# Nanobody mutations at a strand of Cucurbita 16 kDa phloem protein 1

A methionine on a β-strand of the target, 16 kDa phloem protein 1 from Cucurbita, offers a binder both a hydrophobic side chain and backbone hydrogen bonds amid largely charged neighbors. All structures and binding effects described here are computed, not measured.

Target sequence: MGMGMMEVHLISGKGLQAHDPLNKPIDPYAEINFKGQERMSKVAKNAGPNPLWDEKFKFLAEYPGSGGDFHILFKVMDHDAIDGDDYIGDVKIDVKNLLAEGVRKGKSEMPPRMYHVLAHKIHFKGEIEVGVSFKLQGGGGCGGCYPWEN

Starting nanobody: QVQLQESGGGLVQPGGSLRLSCAASGFTFSYSYMYWVRQAPEKGLEWVSTIDPTGDTTYYKDSVKGRFTVSRDNAKNTLYLQMNSLKPEDAAQYYCAKGIPISMSDDPSRFRETYRGQGTQVTVSS

Computed backbone of the complex, before any changes:
């Protein structure tokens, strides 16, 4: 049983497609969820289909833990201040092998790559560039705990 | 069902101290960023403080920095705000909030609030 810090690097989007294209630039952002830990990126205002976020998000990660689902869910959205935000699509990244390796070796990495953004599992809506890393920490107790520092 | 219950408010003289508590249930408290926000009469909600899930990293509005200390006890599912050197401008209804951080590297005060307690009143008068 190992616990550590997983870091998600949300770098960029490419070819993102709005659900309702009114010939105006989309304002993309992502909601990220791992094991009920939720994060949101900044809105890439006026970025259109190829945003640059370059943001890192930290999650507590445990392996093997209590569950078998080790997916990071990205929900890519288009921000609309007037009519509410529009859904673009999802990305799921399976990190089971990343965490298993990280617990064994102390650390592990999935280098940045492009992932397909899919609406309803089949409709291609562009891509996002994501890297993921994990660092095993020295157990759970406070006397030996490592800080969750910047 | 998410529940947040604040306590510890009251009347205090300028320069005095109060310790607010927030009992949490219905979610995995140790996975959540937690927030203190406040609302004075005729004003909107104002961010006061953010604490990360482990309690190791804390953030404060500039006007309370050095006077307020946020902390948490994950074993007791409880969030705290120690308020020292209280000023009349600190008088407000104080709320404990659960939220989704937005771009933490840029601005620790930005979050999407998913739940907020009913609050506890802090009054500062001579």
């Amino acid at each position: 049983m190992g616990m550590g810090m997983m870091e998600v690097h949300l770098i960029s989007g490419k070819g993102l497609q709005a659900h309702d294209p009114l010939n105006k630039p989309i304002d993309p952002y992502a909601e990220i969820n791992f094991k009920g830990q939720e994060r949101m990126s900044k809105v890439a205002k006026n970025a259109g289909p190829n945003p640059l976020w370059d943001e890192k998000f930290k999650f507590l990660a445990e392996y093997p833990g209590s569950g078998g689902d080790f997916h990071i869910l990205f929900k890519v959205m288009d921000h609309d201040a007037i009519d509410g935000d529009d859904y673009i699509g999802d990305v799921k990244i399976d990190v089971k092998n990343l965490l298993a390796e990280g617990v064994r070796k102390g650390k592990s990495e999935m280098p940045p790559r492009m992932y397909h953004v899919l609406a309803h599992k089949i409709h291609f809506k562009g891509e996002i560039e994501v890297g993921v890393s994990f660092k095993l920490q020295g157990g759970g107790g406070c006397g030996g705990c490592y800080p969750w520092e910047n | 069902q998410v529940q947040l219950q604040e306590s510890g408010g009251g009347l205090v003289q300028p320069g005095g101290s109060l310790r607010l508590s927030c009992a949490a249930s219905g979610f995995t408290f140790s996975y959540s960023y937690m927030y203190w926000v406040r609302q004075a009469p005729e004003k909107g909600l104002e961010w006061v403080s953010t604490i990360d899930p482990t309690g190791d990293t804390t953030y404060y509005k500039d006007s309370v920095k050095g006077r307020f200390t946020v902390s948490r006890d994950n074993a007791k599912n409880t969030l705290y705000l120690q308020m020292n050197s209280l000023k009349p401008e600190d008088a407000a209804q104080y709320y404990c909030a659960k939220g989704i951080p937005i771009s933490m590297s840029d601005d620790p005060s930005r979050f999407r609030e998913t739940y907020r307690g009913q609050g506890t009143q802090v009054t500062v008068s001579s």

Numbering is sequential along each chain and follows no antibody scheme. In the starting model, binder CDR3 residues 100 to 103 lie along target Glu38 to Lys42, around that methionine, Met40. CDR1 meets target Gln37, Arg39 and Leu60, while CDR2 reaches the target's C-terminal tail. Each round is compared with the reference, the best design so far.

## CDR3 along the strand and CDR2 at the tail

Round 1 mutates binder Thr57 to Tyr and Ser103 to His, for a large predicted loss. Ser103 shares a backbone hydrogen bond with target Met40, rests against Lys42 and hydrogen-bonds to Glu55, whereas Thr57 only grazes target Glu149. Histidine may crowd the strand, but the variant cannot be placed reliably.

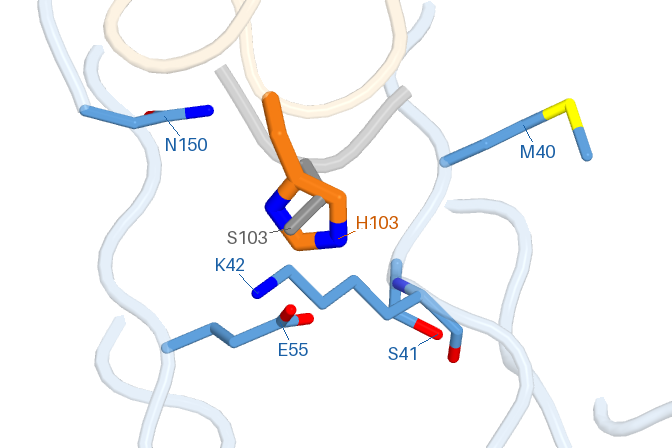
Binder Ser103 to His, with the old side chain gray, the new one orange, and target Met40, Lys42 and Glu55 blue. The close-ups each come from a single predicted structure, whose polar contacts are dashed; only those that persist from model to model count as bonds in the text.

In round 2, Ile102 to Phe with Ser103 to Gly is expected to reduce affinity greatly. Ile102 normally leans on target Met40, and the variant has no dependable binding geometry. A rigid ring may fit poorly there, or glycine may loosen the paired backbone.

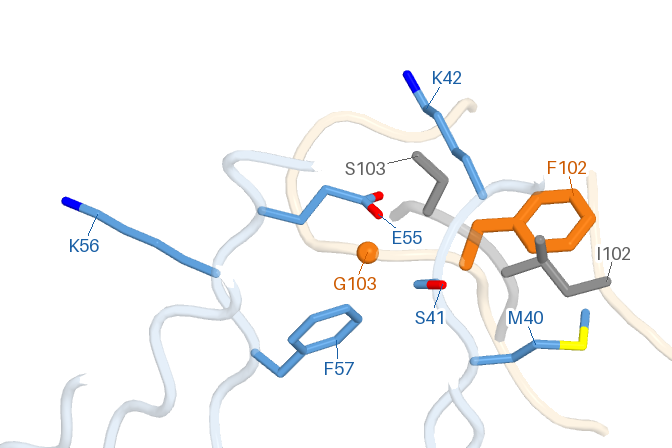
Ile102 to Phe and Ser103 to Gly beside target Met40, Lys42 and Glu55.

Thr57 to Phe and Ile100 to Trp, in round 3, are computed to be strongly unfavorable. Ile100 fits against target Glu38, Arg39 and Met40, where an indole may be too bulky, although the new contacts are uncertain.

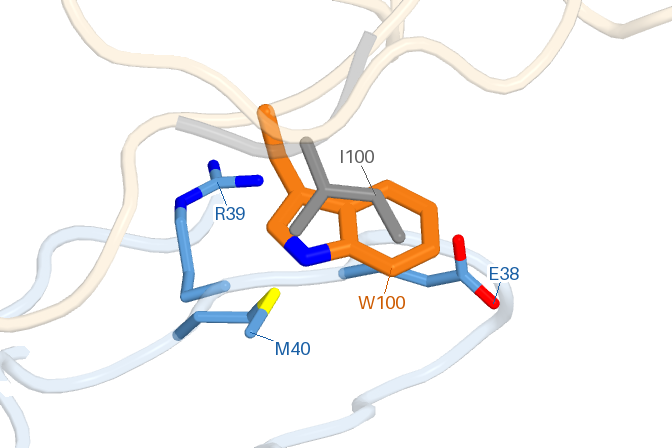
Ile100 to Trp, overlaid on the reference pose, with target Glu38, Arg39 and Met40.

Round 4 changes Asp56 to Tyr and Thr57 to Leu, giving a predicted loss, though a smaller one than before. Asp56 lies against target Pro147. Making these CDR2 positions larger and more hydrophobic yields no well-defined complex.

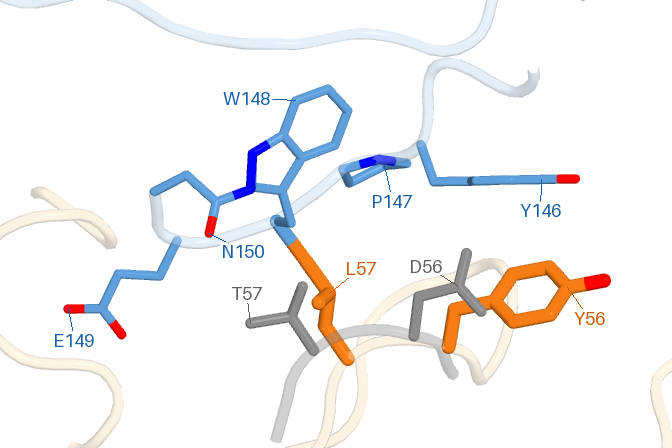
Asp56 to Tyr and Thr57 to Leu near target Tyr146 through Asn150.

Pro101 to Phe and Ser103 to Ala bring a large predicted loss in round 5. Pro101 touches target Arg39 and, like Ser103, hydrogen-bonds to the Met40 backbone. The variant's placement is unclear, but it lacks both proline's constraint on the loop and serine's hydroxyl.

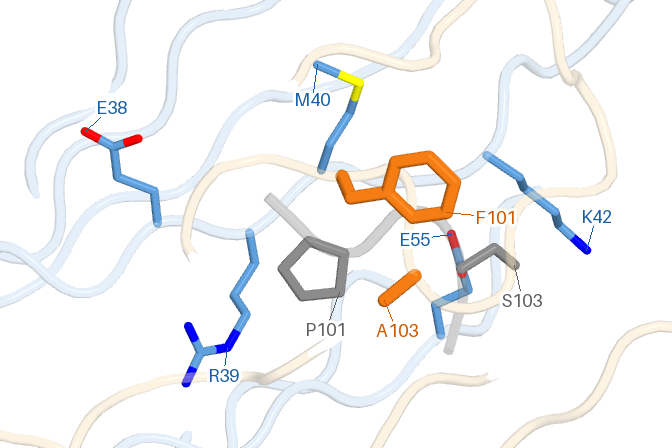
Pro101 to Phe and Ser103 to Ala with target Arg39, Met40 and Glu55.

Round 6 combines Ile100 to His with Ser103 to His and is expected to reduce affinity sharply. Both original residues contact target Met40. Polar rings may be poor substitutes for these compact side chains, though no trustworthy model shows how they sit.

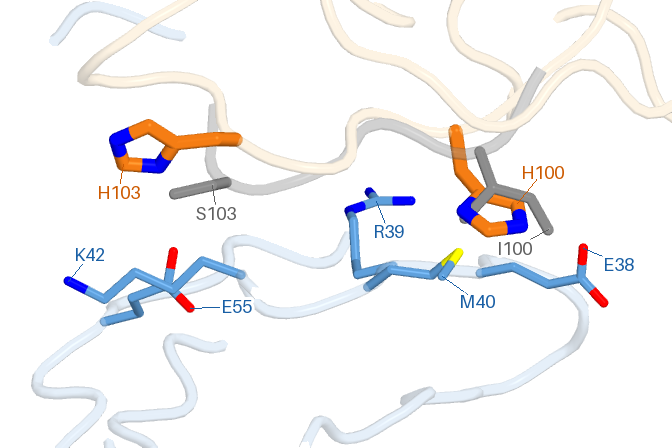
Ile100 to His and Ser103 to His, overlaid on the reference pose, with target Arg39, Met40 and Glu55.

In round 7, Pro101 to Trp plus Ile102 to Tyr is computed to be highly unfavorable. The original pair covers target Arg39 and Met40. Adjacent aromatics could distort this stretch of backbone, but their contacts remain undetermined.

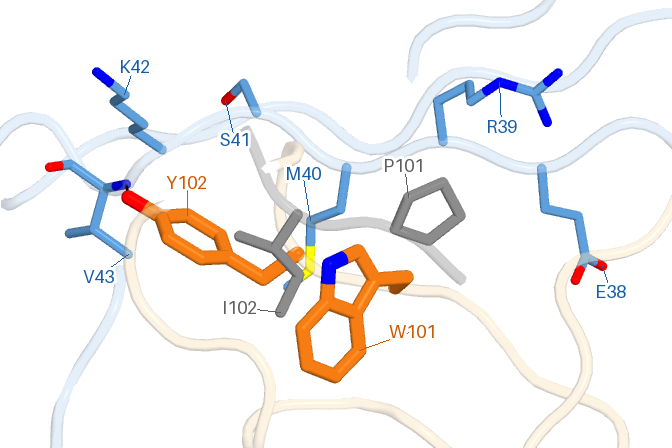
Pro101 to Trp and Ile102 to Tyr along target Glu38 through Val43.

Round 8, Thr54 to Ile with Ser103 to Tyr, produces a large predicted loss. Thr54 rests on target Trp148, and Ser103 sits by target Met40 and Glu55. No reliable complex emerges; tyrosine may be too large, but its effect cannot be separated from that of Ile54.

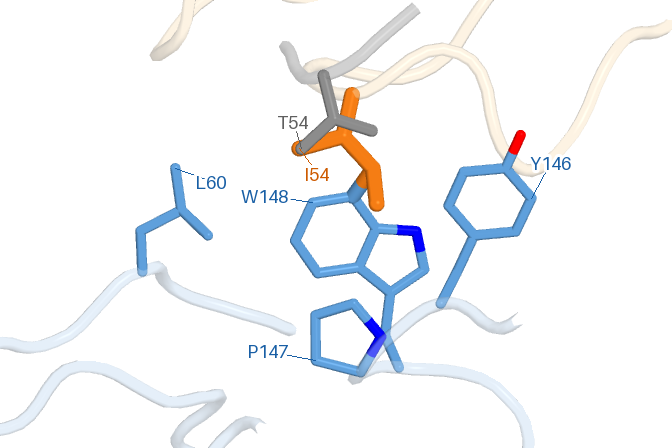
Thr54 to Ile near target Leu60, Pro147 and Trp148.

## The loops around target Arg39

Round 9 mutates Tyr33 to Arg and Tyr59 to Arg, which is expected to reduce affinity greatly. Tyr33 lies against target Arg39, while Tyr59 has no lasting contact. Repulsion between binder Arg33 and target Arg39 is plausible, though the variant's geometry is unresolved. The starting design remains the reference.

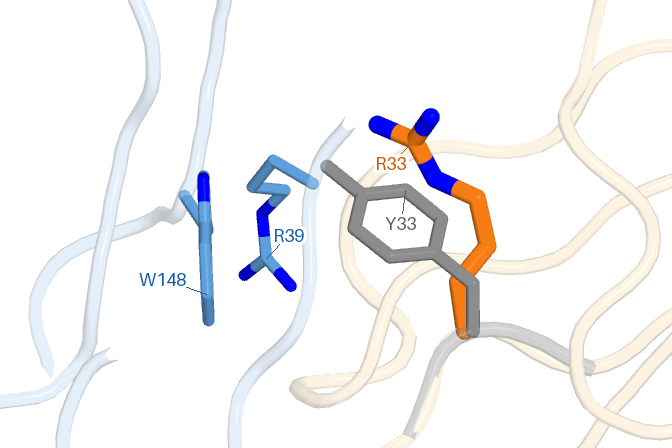
Tyr33 to Arg, overlaid on the reference pose, with target Arg39 and Trp148.

Round 10 mutates Tyr31 to Thr and Pro53 to Glu, which is expected to enhance affinity. Binder position 31 trades packing on target Gln37 and Leu60 for a hydrogen bond to the Gly36 backbone. Position 53 leaves target Trp148 and forms a salt bridge with Arg39.

Elsewhere, binder Lys98 gains a salt bridge with target Glu38, Tyr33 and Pro101 lose their packing on target Arg39, and Thr54 parts from target Trp148. Better charge pairing probably outweighs the lost packing, although neither mutation is tested alone. Both enter the reference.

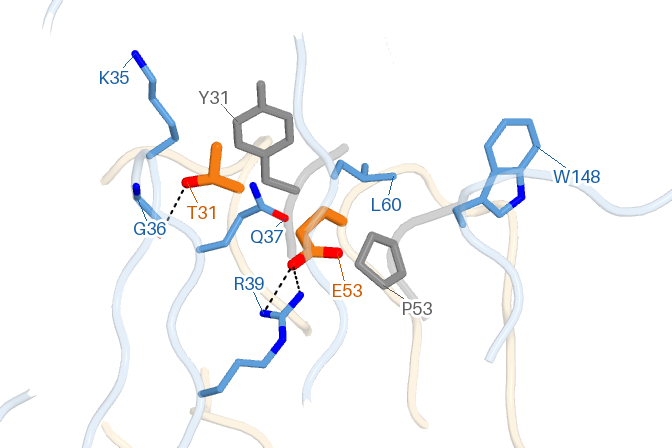
Tyr31 to Thr and Pro53 to Glu with target Gly36, Gln37, Arg39, Leu60 and Trp148.

Ile102 to Ser and Met104 to Asp, in round 11, are computed to be strongly unfavorable. In the current reference, Ile102 contacts target Lys42 and Met104 contacts target Arg39. Short polar residues may fail to cover the aliphatic stems of those side chains, but the variant cannot be positioned with confidence.

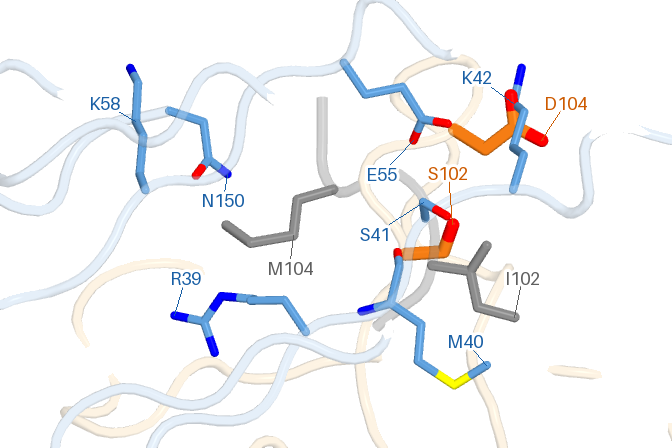
Ile102 to Ser and Met104 to Asp, overlaid on the reference pose, with target Arg39, Met40 and Lys42.

## The target surface from Glu55 to Lys58

Round 12 changes binder Thr57 to Asn and Ser103 to Val, for a predicted gain. Val103 keeps the backbone hydrogen bond to target Met40, gives up serine's Lys42 contact and Glu55 hydrogen bond, and nestles against Ser41, Glu55 and Phe57. Valine is small, branched and suited to extended backbone, which may explain its fit.

Where binder Thr57 only brushes target Trp148, Asn57 touches and hydrogen-bonds to target Asn150. Binder Asp106 also gains packing against target Lys42. Either mutation could contribute, and both are carried forward.

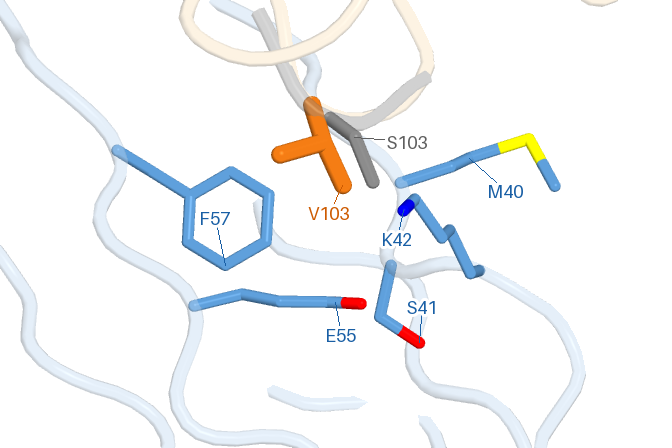
Ser103 to Val among target Met40, Ser41, Glu55 and Phe57.

In round 13, Met104 to Ile with Ser105 to Asp is computed to be favorable. Position 104 now has no persistent target contact with either side chain. Ser105 scarcely reaches target Lys56, whereas Asp105 forms a salt bridge with target Lys58. That charge pair is the likelier cause, although an effect of Ile104 on loop shape is not excluded. Binder Asn57 loses its hydrogen bond to target Asn150. The variant becomes the reference.

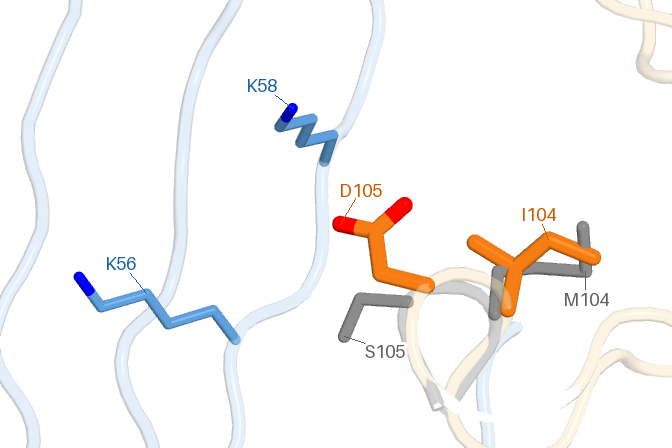
Met104 to Ile and Ser105 to Asp near target Lys56 and Lys58.

## Target Met40 and its flanking charges

Round 14, Tyr33 to Phe with Pro101 to Leu, gives a large predicted loss. In the reference, Tyr33 again lies against target Arg39, and Pro101 pairs with the Met40 backbone. The new contacts are uncertain, so the missing hydroxyl, the loss of proline's rigidity or both may be responsible.

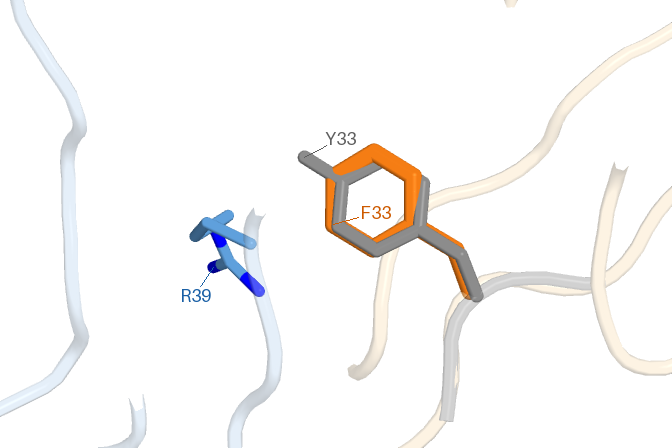
Tyr33 to Phe, overlaid on the reference pose, beside target Arg39.

Val103 to Thr and Arg112 to Tyr are expected to reduce affinity sharply in round 15. Threonine has valine's shape but would put a hydroxyl near target Phe57, and tyrosine replaces a flexible side chain resting on target Met40. Without a dependable model, neither can be singled out.

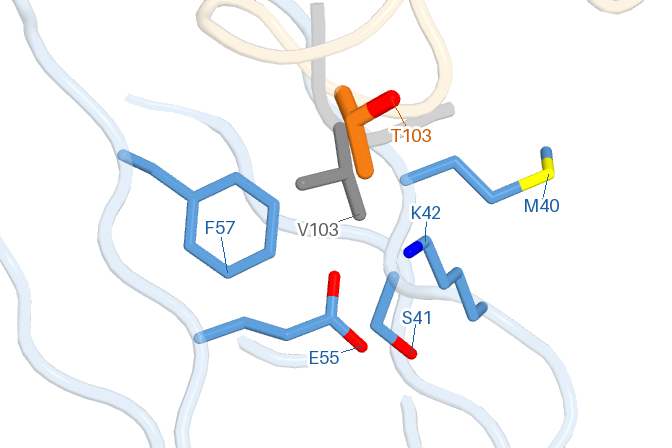
Val103 to Thr with target Met40, Ser41, Glu55 and Phe57.

Round 16 returns Glu53 to Pro and Val103 to Ser, and is computed to be highly unfavorable. It removes the carboxylate that pairs with target Arg39 and the branched side chain beside target Phe57. The variant has no settled pose, but the result suggests that at least one of the removed residues matters.

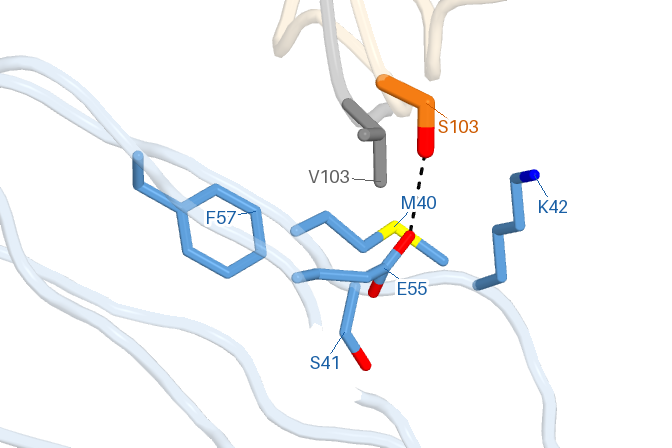
Val103 to Ser with target Met40, Lys42, Glu55 and Phe57.

In round 17, Pro101 to Asp and Asp106 to Arg lead to a large predicted loss. Asp106 forms a salt bridge with target Lys42, so reversing its charge probably creates repulsion. Aspartate at 101 may also unsettle the backbone bond to target Met40, though the new arrangement is unknown.

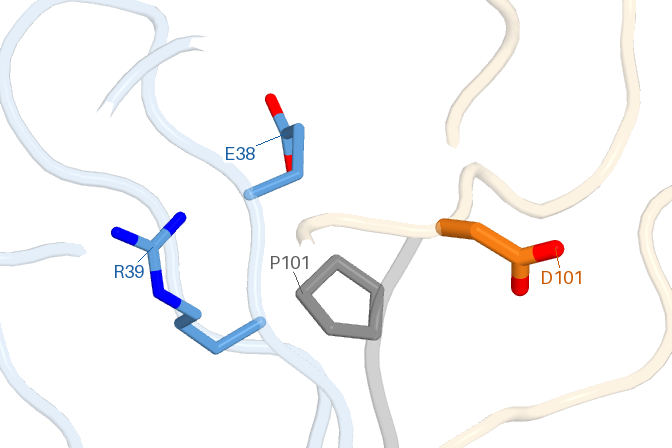
Pro101 to Asp near target Glu38 and Arg39.

Round 18 pairs Thr54 to Val with Ile100 to Leu and is expected to reduce affinity greatly. Thr54 only skims target Leu60, while Ile100 spans target Glu38 to Met40. The variant lacks a reliable pose, and the contacts do not explain so large an effect from such conservative mutations.

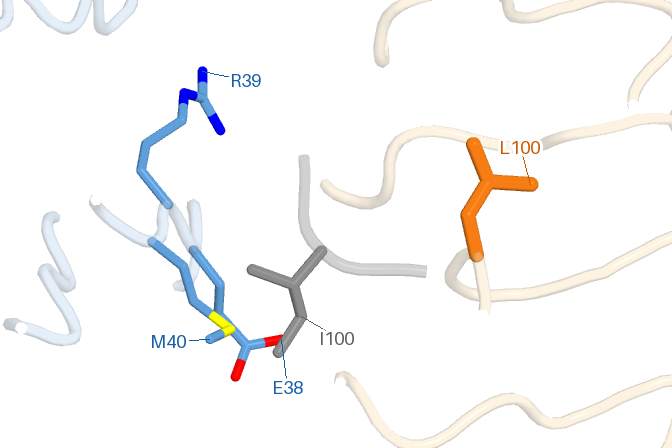
Ile100 to Leu, overlaid on the reference pose, with target Glu38, Arg39 and Met40.

## The whole interface

The best design is that of round 13, a large predicted gain over the start. It carries the new residues Thr31, Glu53, Asn57, Val103, Ile104 and Asp105.

Final nanobody: QVQLQESGGGLVQPGGSLRLSCAASGFTFSTSYMYWVRQAPEKGLEWVSTIDETGDNTYYKDSVKGRFTVSRDNAKNTLYLQMNSLKPEDAAQYYCAKGIPIVIDDDPSRFRETYRGQGTQVTVSS

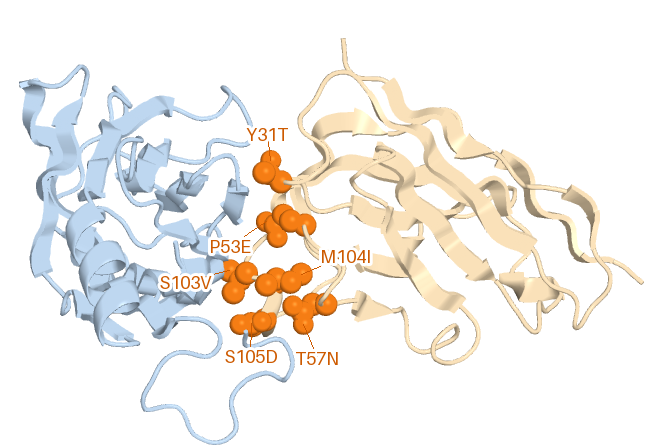
The final complex, with the target pale blue, the binder pale orange and the side chains that differ from the start as orange spheres.

The predictions favor a CDR3 that pairs with the backbone of target Met40 through positions 101 and 103, using compact nonpolar residues: Ile100, Pro101, Ile102 and Val103. Around this core they favor complementary charges, with binder Glu53 facing target Arg39, Lys98 facing Glu38, Asp105 facing Lys58 and Asp106 facing Lys42. Binder Thr31 adds a hydrogen bond to target Gly36, while Tyr33 and Arg112 cover target Arg39 and Met40, respectively.

Because every mutation comes paired with another, preferences at single positions remain inferences. With that limit, the predictions argue against aromatic rings at binder positions 100 to 103, replacing Ile100 or Pro101, a small polar residue at 102, and new positive charge beside target Arg39 or Lys42.